# Editing a minibinder against an Arthrobacter Hsp90 activator homologue

Our target is the Activator of Hsp90 ATPase homologue 1/2-like C-terminal domain-containing protein from Arthrobacter.

Target sequence: MDTGTRTETPVGTNVPGQTHPGGTPAGGPGRADPTGRVEQVHGNHVLAFDEQFDYPRSYLWELLTSPPKLERWLGRLSPGLKLGKEFSLELDGGIISGTVVHIDPPTSVQFTWEDEFGLVSIVEFRVLPSNGGTLLQLRLHPETDEFLAEGAAGWQLLLEALRAAAAGVPAEGPGPDWMELRDAYCRRFALSPSMGVLEEEEGVPLVRFDRRYEGKLLLVNDALTADPEDQPFVELAEVDLTREGKKCTRVTVRAVVEDWEGLPRLMARWHAHLDAVAVNLAGGSPHRSERKIRVLEEFYRRALAA

Starting minibinder, 70 residues: MTLREILKAIREAKFEVAQEIVKNLDKDISKLFDILRALSLAQADVVEEMIKNGELDPEKYFEDPDLFGA

Modelled complex:
Amino acid sequence: MDTGTRTETPVGTNVPGQTHPGGTPAGGPGRADPTGRVEQVHGNHVLAFDEQFDYPRSYLWELLTSPPKLERWLGRLSPGLKLGKEFSLELDGGIISGTVVHIDPPTSVQFTWEDEFGLVSIVEFRVLPSNGGTLLQLRLHPETDEFLAEGAAGWQLLLEALRAAAAGVPAEGPGPDWMELRDAYCRRFALSPSMGVLEEEEGVPLVRFDRRYEGKLLLVNDALTADPEDQPFVELAEVDLTREGKKCTRVTVRAVVEDWEGLPRLMARWHAHLDAVAVNLAGGSPHRSERKIRVLEEFYRRALAA
Amino acid sequence: MTLREILKAIREAKFEVAQEIVKNLDKDISKLFDILRALSLAQADVVEEMIKNGELDPEKYFEDPDLFGA
Repeated sequence: MDTGTRTETPVGTNVPGQTHPGGTPAGGPGRADPTGRVEQVHGNHVLAFDEQFDYPRSYLWELLTSPPKLERWLGRLSPGLKLGKEFSLELDGGIISGTVVHIDPPTSVQFTWEDEFGLVSIVEFRVLPSNGGTLLQLRLHPETDEFLAEGAAGWQLLLEALRAAAAGVPAEGPGPDWMELRDAYCRRFALSPSMGVLEEEEGVPLVRFDRRYEGKLLLVNDALTADPEDQPFVELAEVDLTREGKKCTRVTVRAVVEDWEGLPRLMARWHAHLDAVAVNLAGGSPHRSERKIRVLEEFYRRALAA
Repeated sequence: MTLREILKAIREAKFEVAQEIVKNLDKDISKLFDILRALSLAQADVVEEMIKNGELDPEKYFEDPDLFGA
């Protein structure tokens, strides 16, 4: 099959590396400025975007809710958006499922957004008359504060694709580099990335993961070591657990790079393992998914080549 | 109760919990998210078991009229 795909579609917002890691093209200058913000509402994070469009509300509503129109900027949605009904959304290399929780044409829709591990958020679109056109309000209510910067970067790129689709033009060029945008969101939100990063300490290349878990240190450590058969990876990694407040633990993984050809898969395995820790802490059954590891490996391979 | 009936019950419960979250976005909803996550994990386990038993073709999941009300 000819891939015909011009540039990678932006990653999903909640867990971009778990279902479809962003295939970020080579970086371009210019529009790496965050347009989204994070707010806290009673201890929960809300990612918020407000975007003015010069089109009628009904036009944007069709772009947000019609499967043929969604395919132009978001992905292939099946079977459709109906209150109380489940759907699947095929994004670049991954699948999201969801259920429509509220829909009020032509004004608002709210739906769940779930990855393959069952991690969820609420996505809310609202379109309001504004300044002779339409104000689009996007609100994202994630269950966790992991991947906030990654998700914000992904949704900003999707909103840029929506703007191109609304104008009836293909997206120009590769768009902003997702990695640069993610880093800009990390600075804006004062957060570390949840995905793995390649760093250098005193001339030594290493990879680092930073994750925060809701759980006391001993419980998190138990989850990290619960199934060593599913961790055939680097014994040279340093894993530091640090108490963060009364109920949270920060986990920092540092692994010296010894095999550059195997590095993308090593990072993918650590990423998947750290995601499985969250599932374990929630009382679920952590799953090894070779498909997910392969998708993550491809993402990290591209990120490392940049 | 069959695994298919269990799956449908979980999906209905997820919808009700998600509706409760949406109605209460101005309050502390963290426990409701915990419940929704638990239901999503349970759904994944039931689906996996149905696939193992040959009761569900993962490529035709969203085409099932009993699950999606076709």

Every structure and every change in binding here is a computed prediction, with nothing measured in the lab.

## Step 1: L25N and K27I

We begin with L25N and K27I, a pair predicted to reduce affinity sharply. Both sit in a binder loop, where L25 rests against target H141 and K27 only grazes target H42 and N44. The edited binder cannot be placed reliably on the target, so we have no new contacts to compare, and this step cannot divide the blame. We keep the starting design.

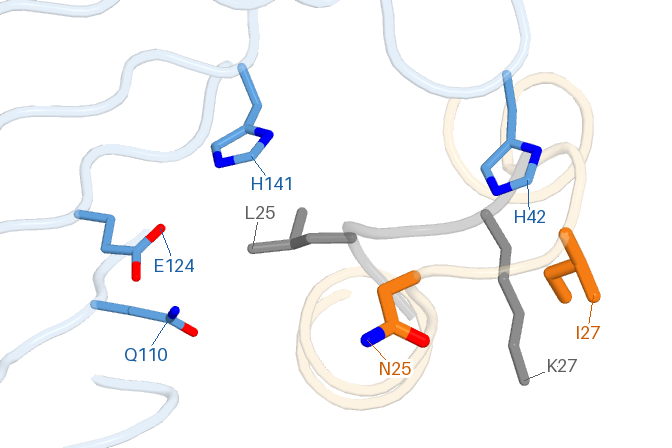
L25N and K27I, with old side chains in gray, new ones in orange, and target H42, Q110, E124 and H141 in blue. Here and below, any dashes link polar atoms that lie close in one sampled model; the text goes by what most predictions agree on, which may be fewer bonds.

## Step 2: F15R

Relative to the best design so far, F15R leaves the predicted association about the same. In the binder's first helix, the phenylalanine lies against target L83 and G84, whereas arginine meets G84 and T99. Binder F33 also loses target I122, and binder F62 loses target S88. An aromatic ring seems optional at position 15, but we gain nothing and retain F15.

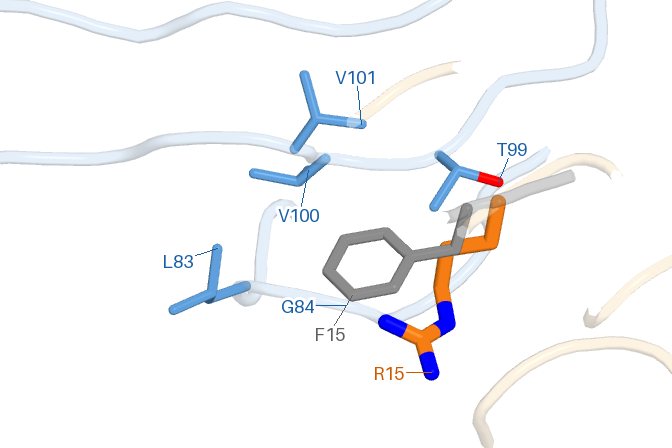
F15R beside target L83, G84, T99 and V101.

## Step 3: R37F and S40N

As far as predicted binding goes, R37F with S40N is neutral. In the binder's second helix, phenylalanine gives up the arginine's salt bridge to target E143, while still touching E143 and A282 and adding G118. Binder N40 keeps the serine's contact with target G118 and adds a hydrogen bond to its backbone. The effects may cancel, or both may be small. Neither edit is kept.

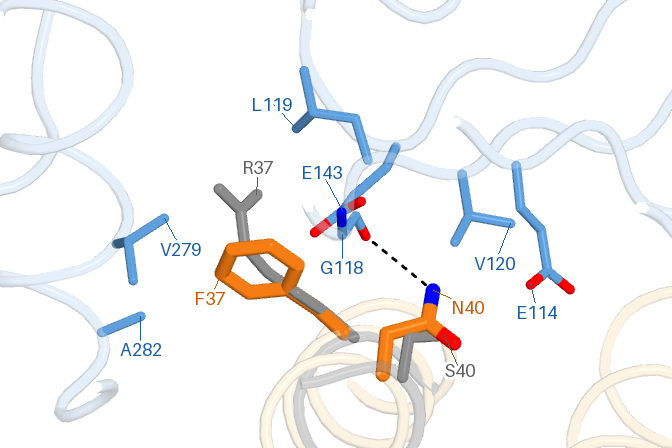
R37F and S40N near target E114, G118, E143 and A282.

## Step 4: F15I and R37L

After F15I and R37L, modelled binding is worse than that of the best design so far. Isoleucine trades target L83 for T99 and keeps G84. Leucine trades target A282 for L119 and still touches E143, but has no charge to pair with it. The missing salt bridge could contribute, although step 3 lost it without a net cost, and the branched isoleucine is another suspect. We drop both edits.

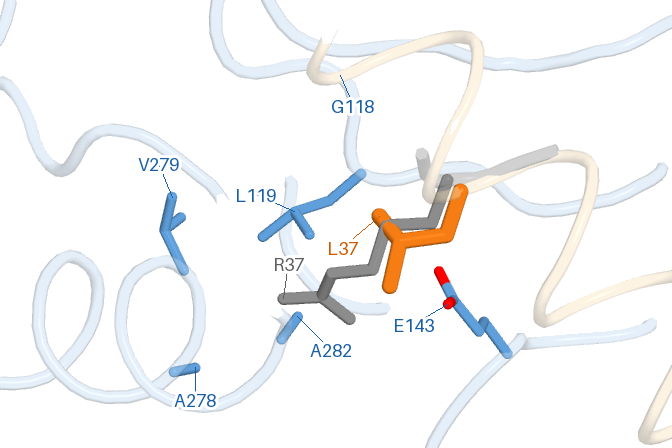
R37L with target L119, E143 and A282.

## Step 5: F68N

For the modelled complex, F68N is an affinity-enhancing change. In the loop near the binder's C-terminus, phenylalanine simply leans on target E86. Asparagine touches both K85 and E86 on that target strand and forms a hydrogen bond to the E86 backbone. A small amide can pair with an exposed backbone as a phenyl ring cannot, which plausibly explains the gain. We carry F68N forward.

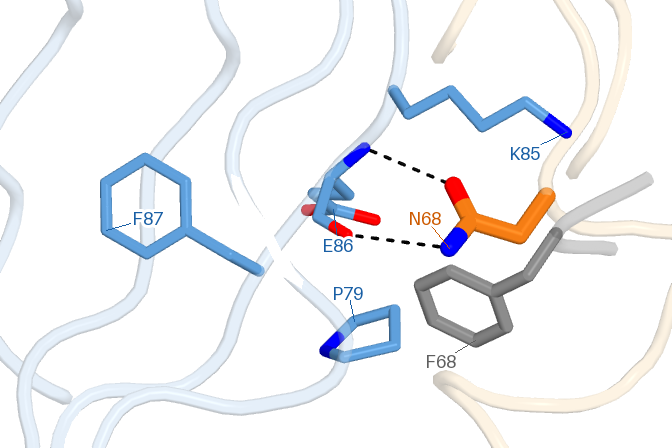
F68N alongside target P79, K85, E86 and F87.

## Step 6: R11E

Compared with the best design so far, now carrying N68, R11E weakens the predicted association. Arginine in the binder's first helix forms a salt bridge with target E86, and glutamate puts a negative charge beside that same acid. Repulsion in place of attraction is the likely cost. Binder K14 picks up a bridge to target E86, but binder A18 and L41 lose target V101 and V279, respectively. R11 stays.

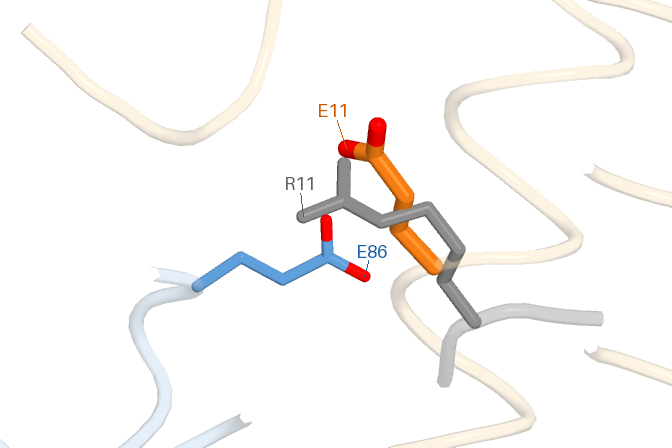
R11E next to target E86.

## Step 7: F62I

For binding the target, F62I is predicted to be neutral. The ring in the binder's third helix covers target E86, F87, S88 and S97, while the smaller isoleucine reaches only the first two. Binder Y61 also loses its hydrogen bond to target E86. Those extra contacts appear dispensable here, but with no improvement we retain F62.

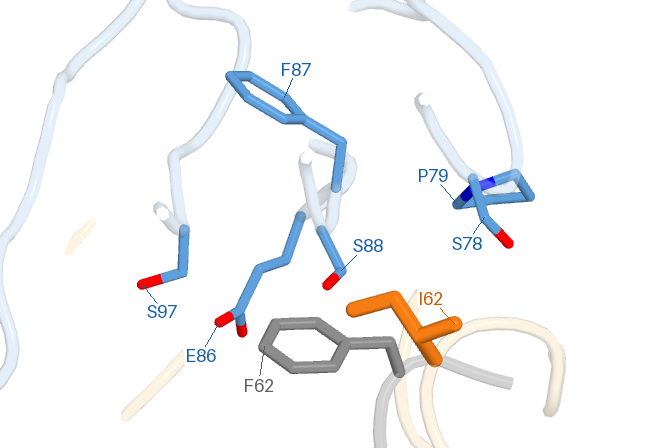
F62I with target E86, F87, S88 and S97.

## Step 8: L25S

With L25S, computed binding is far worse than that of the best design so far. The loop leucine sits against target H141, whereas serine merely brushes target V41. Binder V22 loses target V101 and binder F33 loses target P142, despite gains elsewhere, including a hydrogen bond from binder D45 to target S285.

Here we have position 25 on its own. Its hydrophobic bulk probably helps seat the surrounding interface, which could also account for step 1. We keep the leucine.

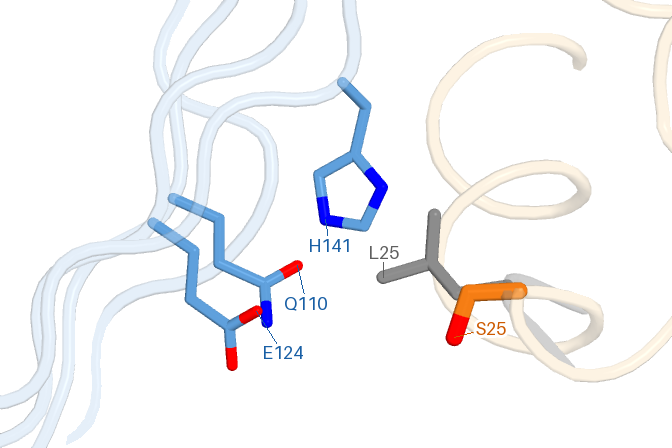
L25S near target Q110, E124 and H141.

## Step 9: R37K

In the predicted complex, R37K is an affinity-neutral change. Lysine loses the arginine's contact with target L119 but preserves the salt bridge to target E143, and binder D34 no longer sits close to that acid. Either positive side chain seems to serve, and we stay with R37.

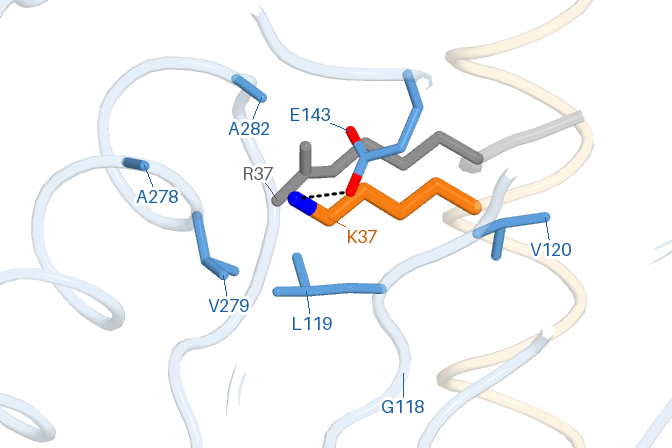
R37K among target G118, L119, E143 and A282.

## Step 10: K27T

Against the best design so far, K27T does not appreciably alter the computed association. The loop lysine only skims target V41, H42 and N44. With threonine, the binder backbone makes a hydrogen bond to target N44. Neither side chain appears to contribute much, so K27 remains.

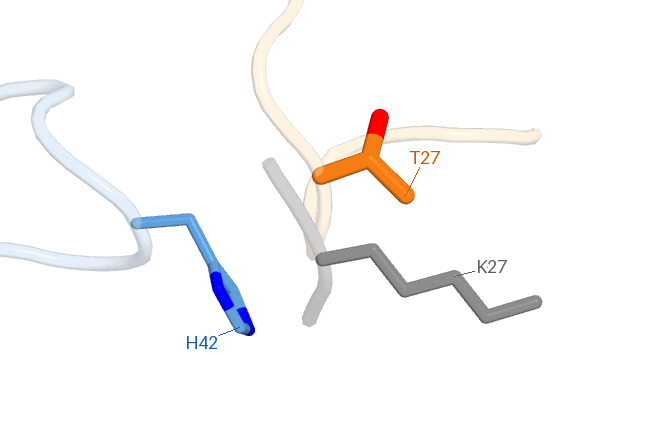
K27T beside target H42.

## Step 11: L41D

As far as modelled binding goes, L41D is neutral. Leucine in the binder's second helix touches target V279 and G284, while aspartate finds no lasting partner. Binder K14 gains a salt bridge to target E86, and binder A18 and V22 lose target V101 and Q110, respectively. Unlike L25, this leucine seems to bear little of the load. We leave the edit behind.

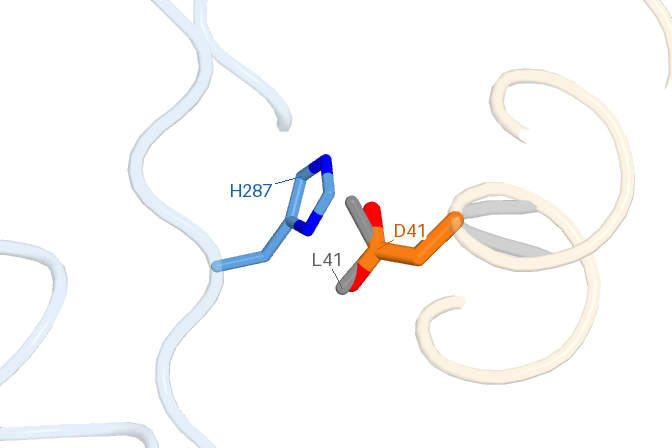
L41D near target H287, with the old binder overlaid on the new pose.

## Step 12: I21M and R37F

After I21M and R37F, binding is expected to be far worse than that of the best design so far. Methionine in the binder's first helix touches target I122, as isoleucine does, but binder V22 and F33 both lose that residue. Binder F37 contacts target G118 and A282, giving up L119 and the E143 salt bridge.

Recall that R37F was tolerated alongside S40N. Methionine may disturb the hydrophobic fit around target I122, or F37 may need N40 to compensate. We cannot separate these explanations, and we discard both edits.

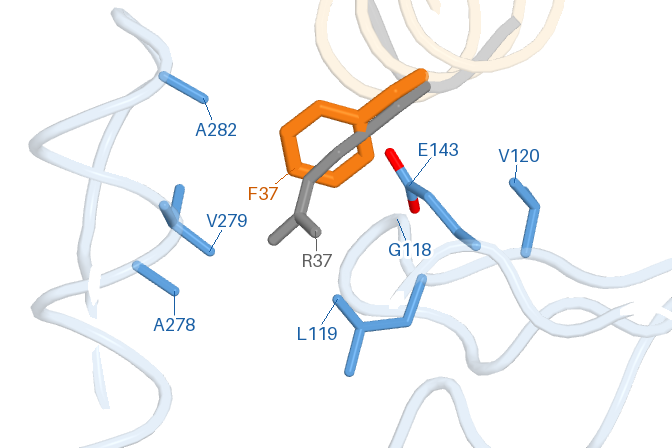
R37F with target G118, L119, E143 and A282.

## Step 13: D34R and F62Y

For the binder on its target, D34R with F62Y is predicted to enhance affinity. In the binder's second helix, D34 holds a negative charge near target E143, while arginine makes only glancing contact with target E143 and E214. Binder Y62 keeps the ring's contacts with target E86, F87 and S88, but not S97. Elsewhere, binder K14 gains a salt bridge to target E86, and binder S30 a hydrogen bond to target N44.

Relief of repulsion is plausible, but neither edit is tested alone, so the credit belongs to the pair. Both join F68N in the best design so far.

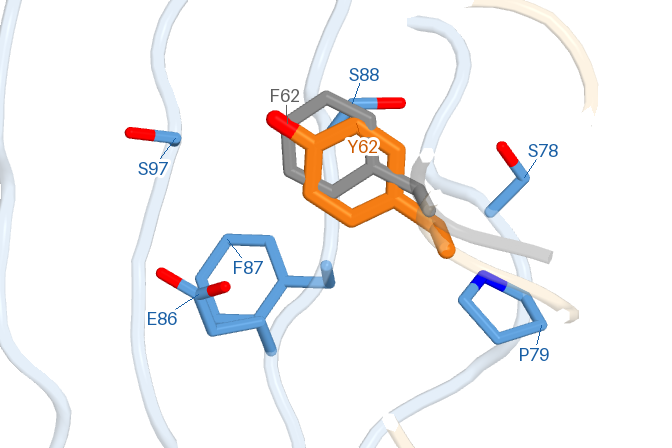
F62Y alongside target E86, F87, S88 and S97.

## Step 14: F15Y

Relative to that updated design, F15Y leaves the predicted association essentially unchanged. Tyrosine keeps the phenylalanine's contact with target G84 and loses L83. As with arginine earlier, touching target L83 seems to matter little. We retain F15.

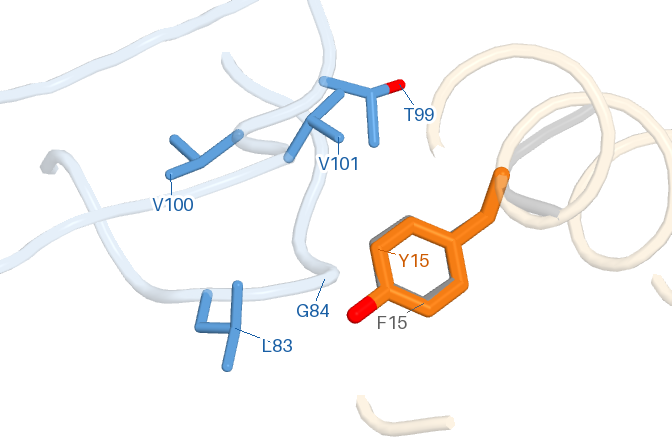
F15Y near target L83, G84 and T99.

## Step 15: R37K and A70D

In terms of computed binding, R37K with A70D is neutral. Lysine again preserves the bridge to target E143, though it loses the arginine's hydrogen bond to the target G118 backbone. At the binder's tip, alanine hardly reaches target K85, while aspartate forms a salt bridge with target K82. Meanwhile, binder N68 loses target K85 and E86, including its hydrogen bond. The tail may be swapping one attachment for another. We take neither edit.

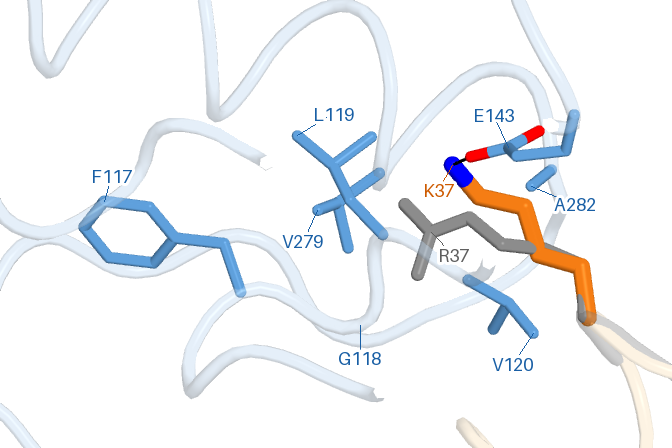
R37K beside target G118, E143 and A282.

## Step 16: F15S and L25Q

Following F15S and L25Q, predicted binding is far worse than that of the best design so far. Serine replaces the ring's packing against target L83 and G84 with faint contacts to G84 and T99. Glutamine only grazes target H141 and nearby residues, where leucine sat firmly. The binder shifts, and despite some new contacts, its A18 and V22 lose target V101 and I122, respectively. This fits the earlier losses on replacing L25, although F15S may contribute. Both edits are dropped.

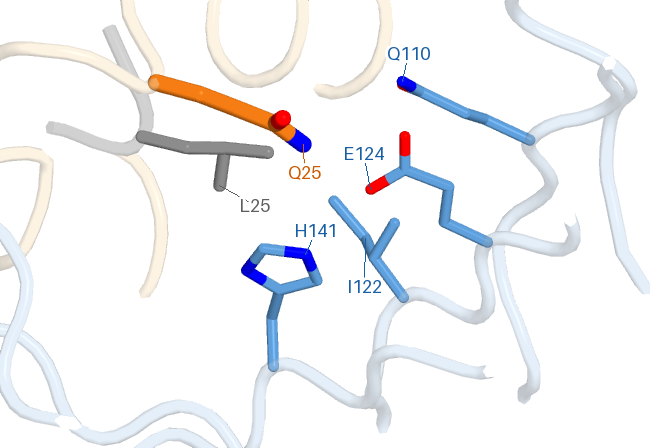
L25Q with target Q110, I122, E124 and H141.

## The final design and what this target wants

Our best design overall carries D34R, F62Y and F68N. It is predicted to bind far better than the start, with a confidently modelled interface.

Final sequence: MTLREILKAIREAKFEVAQEIVKNLDKDISKLFRILRALSLAQADVVEEMIKNGELDPEKYYEDPDLNGA

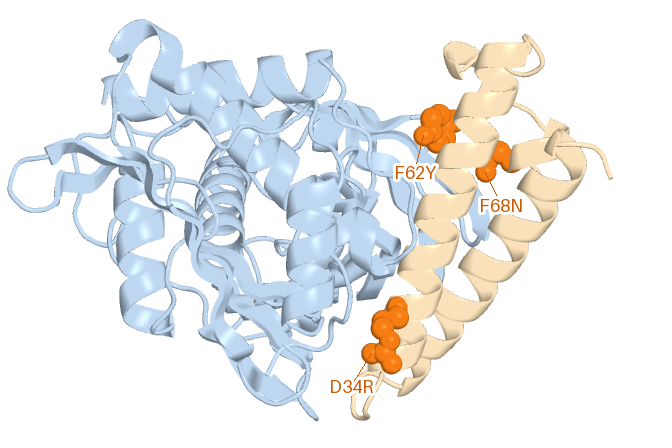
The whole final complex, with the target in pale blue, the binder in pale orange, and the D34R, F62Y and F68N side chains as orange spheres.

So what do the predictions favor? First, keep leucine at binder position 25, against target H141. Every variant with a polar replacement fares far worse, including serine alone. Hydrophobic side chains at binder A18, V22 and F33 together cover target V101, V120 and I122 and look worth preserving, though we never edit them directly.

Second, the predictions favor complementing the target's acids. Binder R11 pairs with target E86, binder K14 with target E86 and E114, and either arginine or lysine at binder position 37 with target E143. Hydrophobic replacements at 37, tried only in pairs, never bring a gain.

Third, they favor a small amide at binder position 68, bonding to the target E86 backbone, and the combination of binder R34 and Y62. Binder positions 15, 27, 41 and 62 tolerate the single edits we try.

What the predictions suggest avoiding is a polar residue at binder position 25, an acid at binder position 11, and edits that loosen the packing around target V101 and I122 while also giving up other established contacts.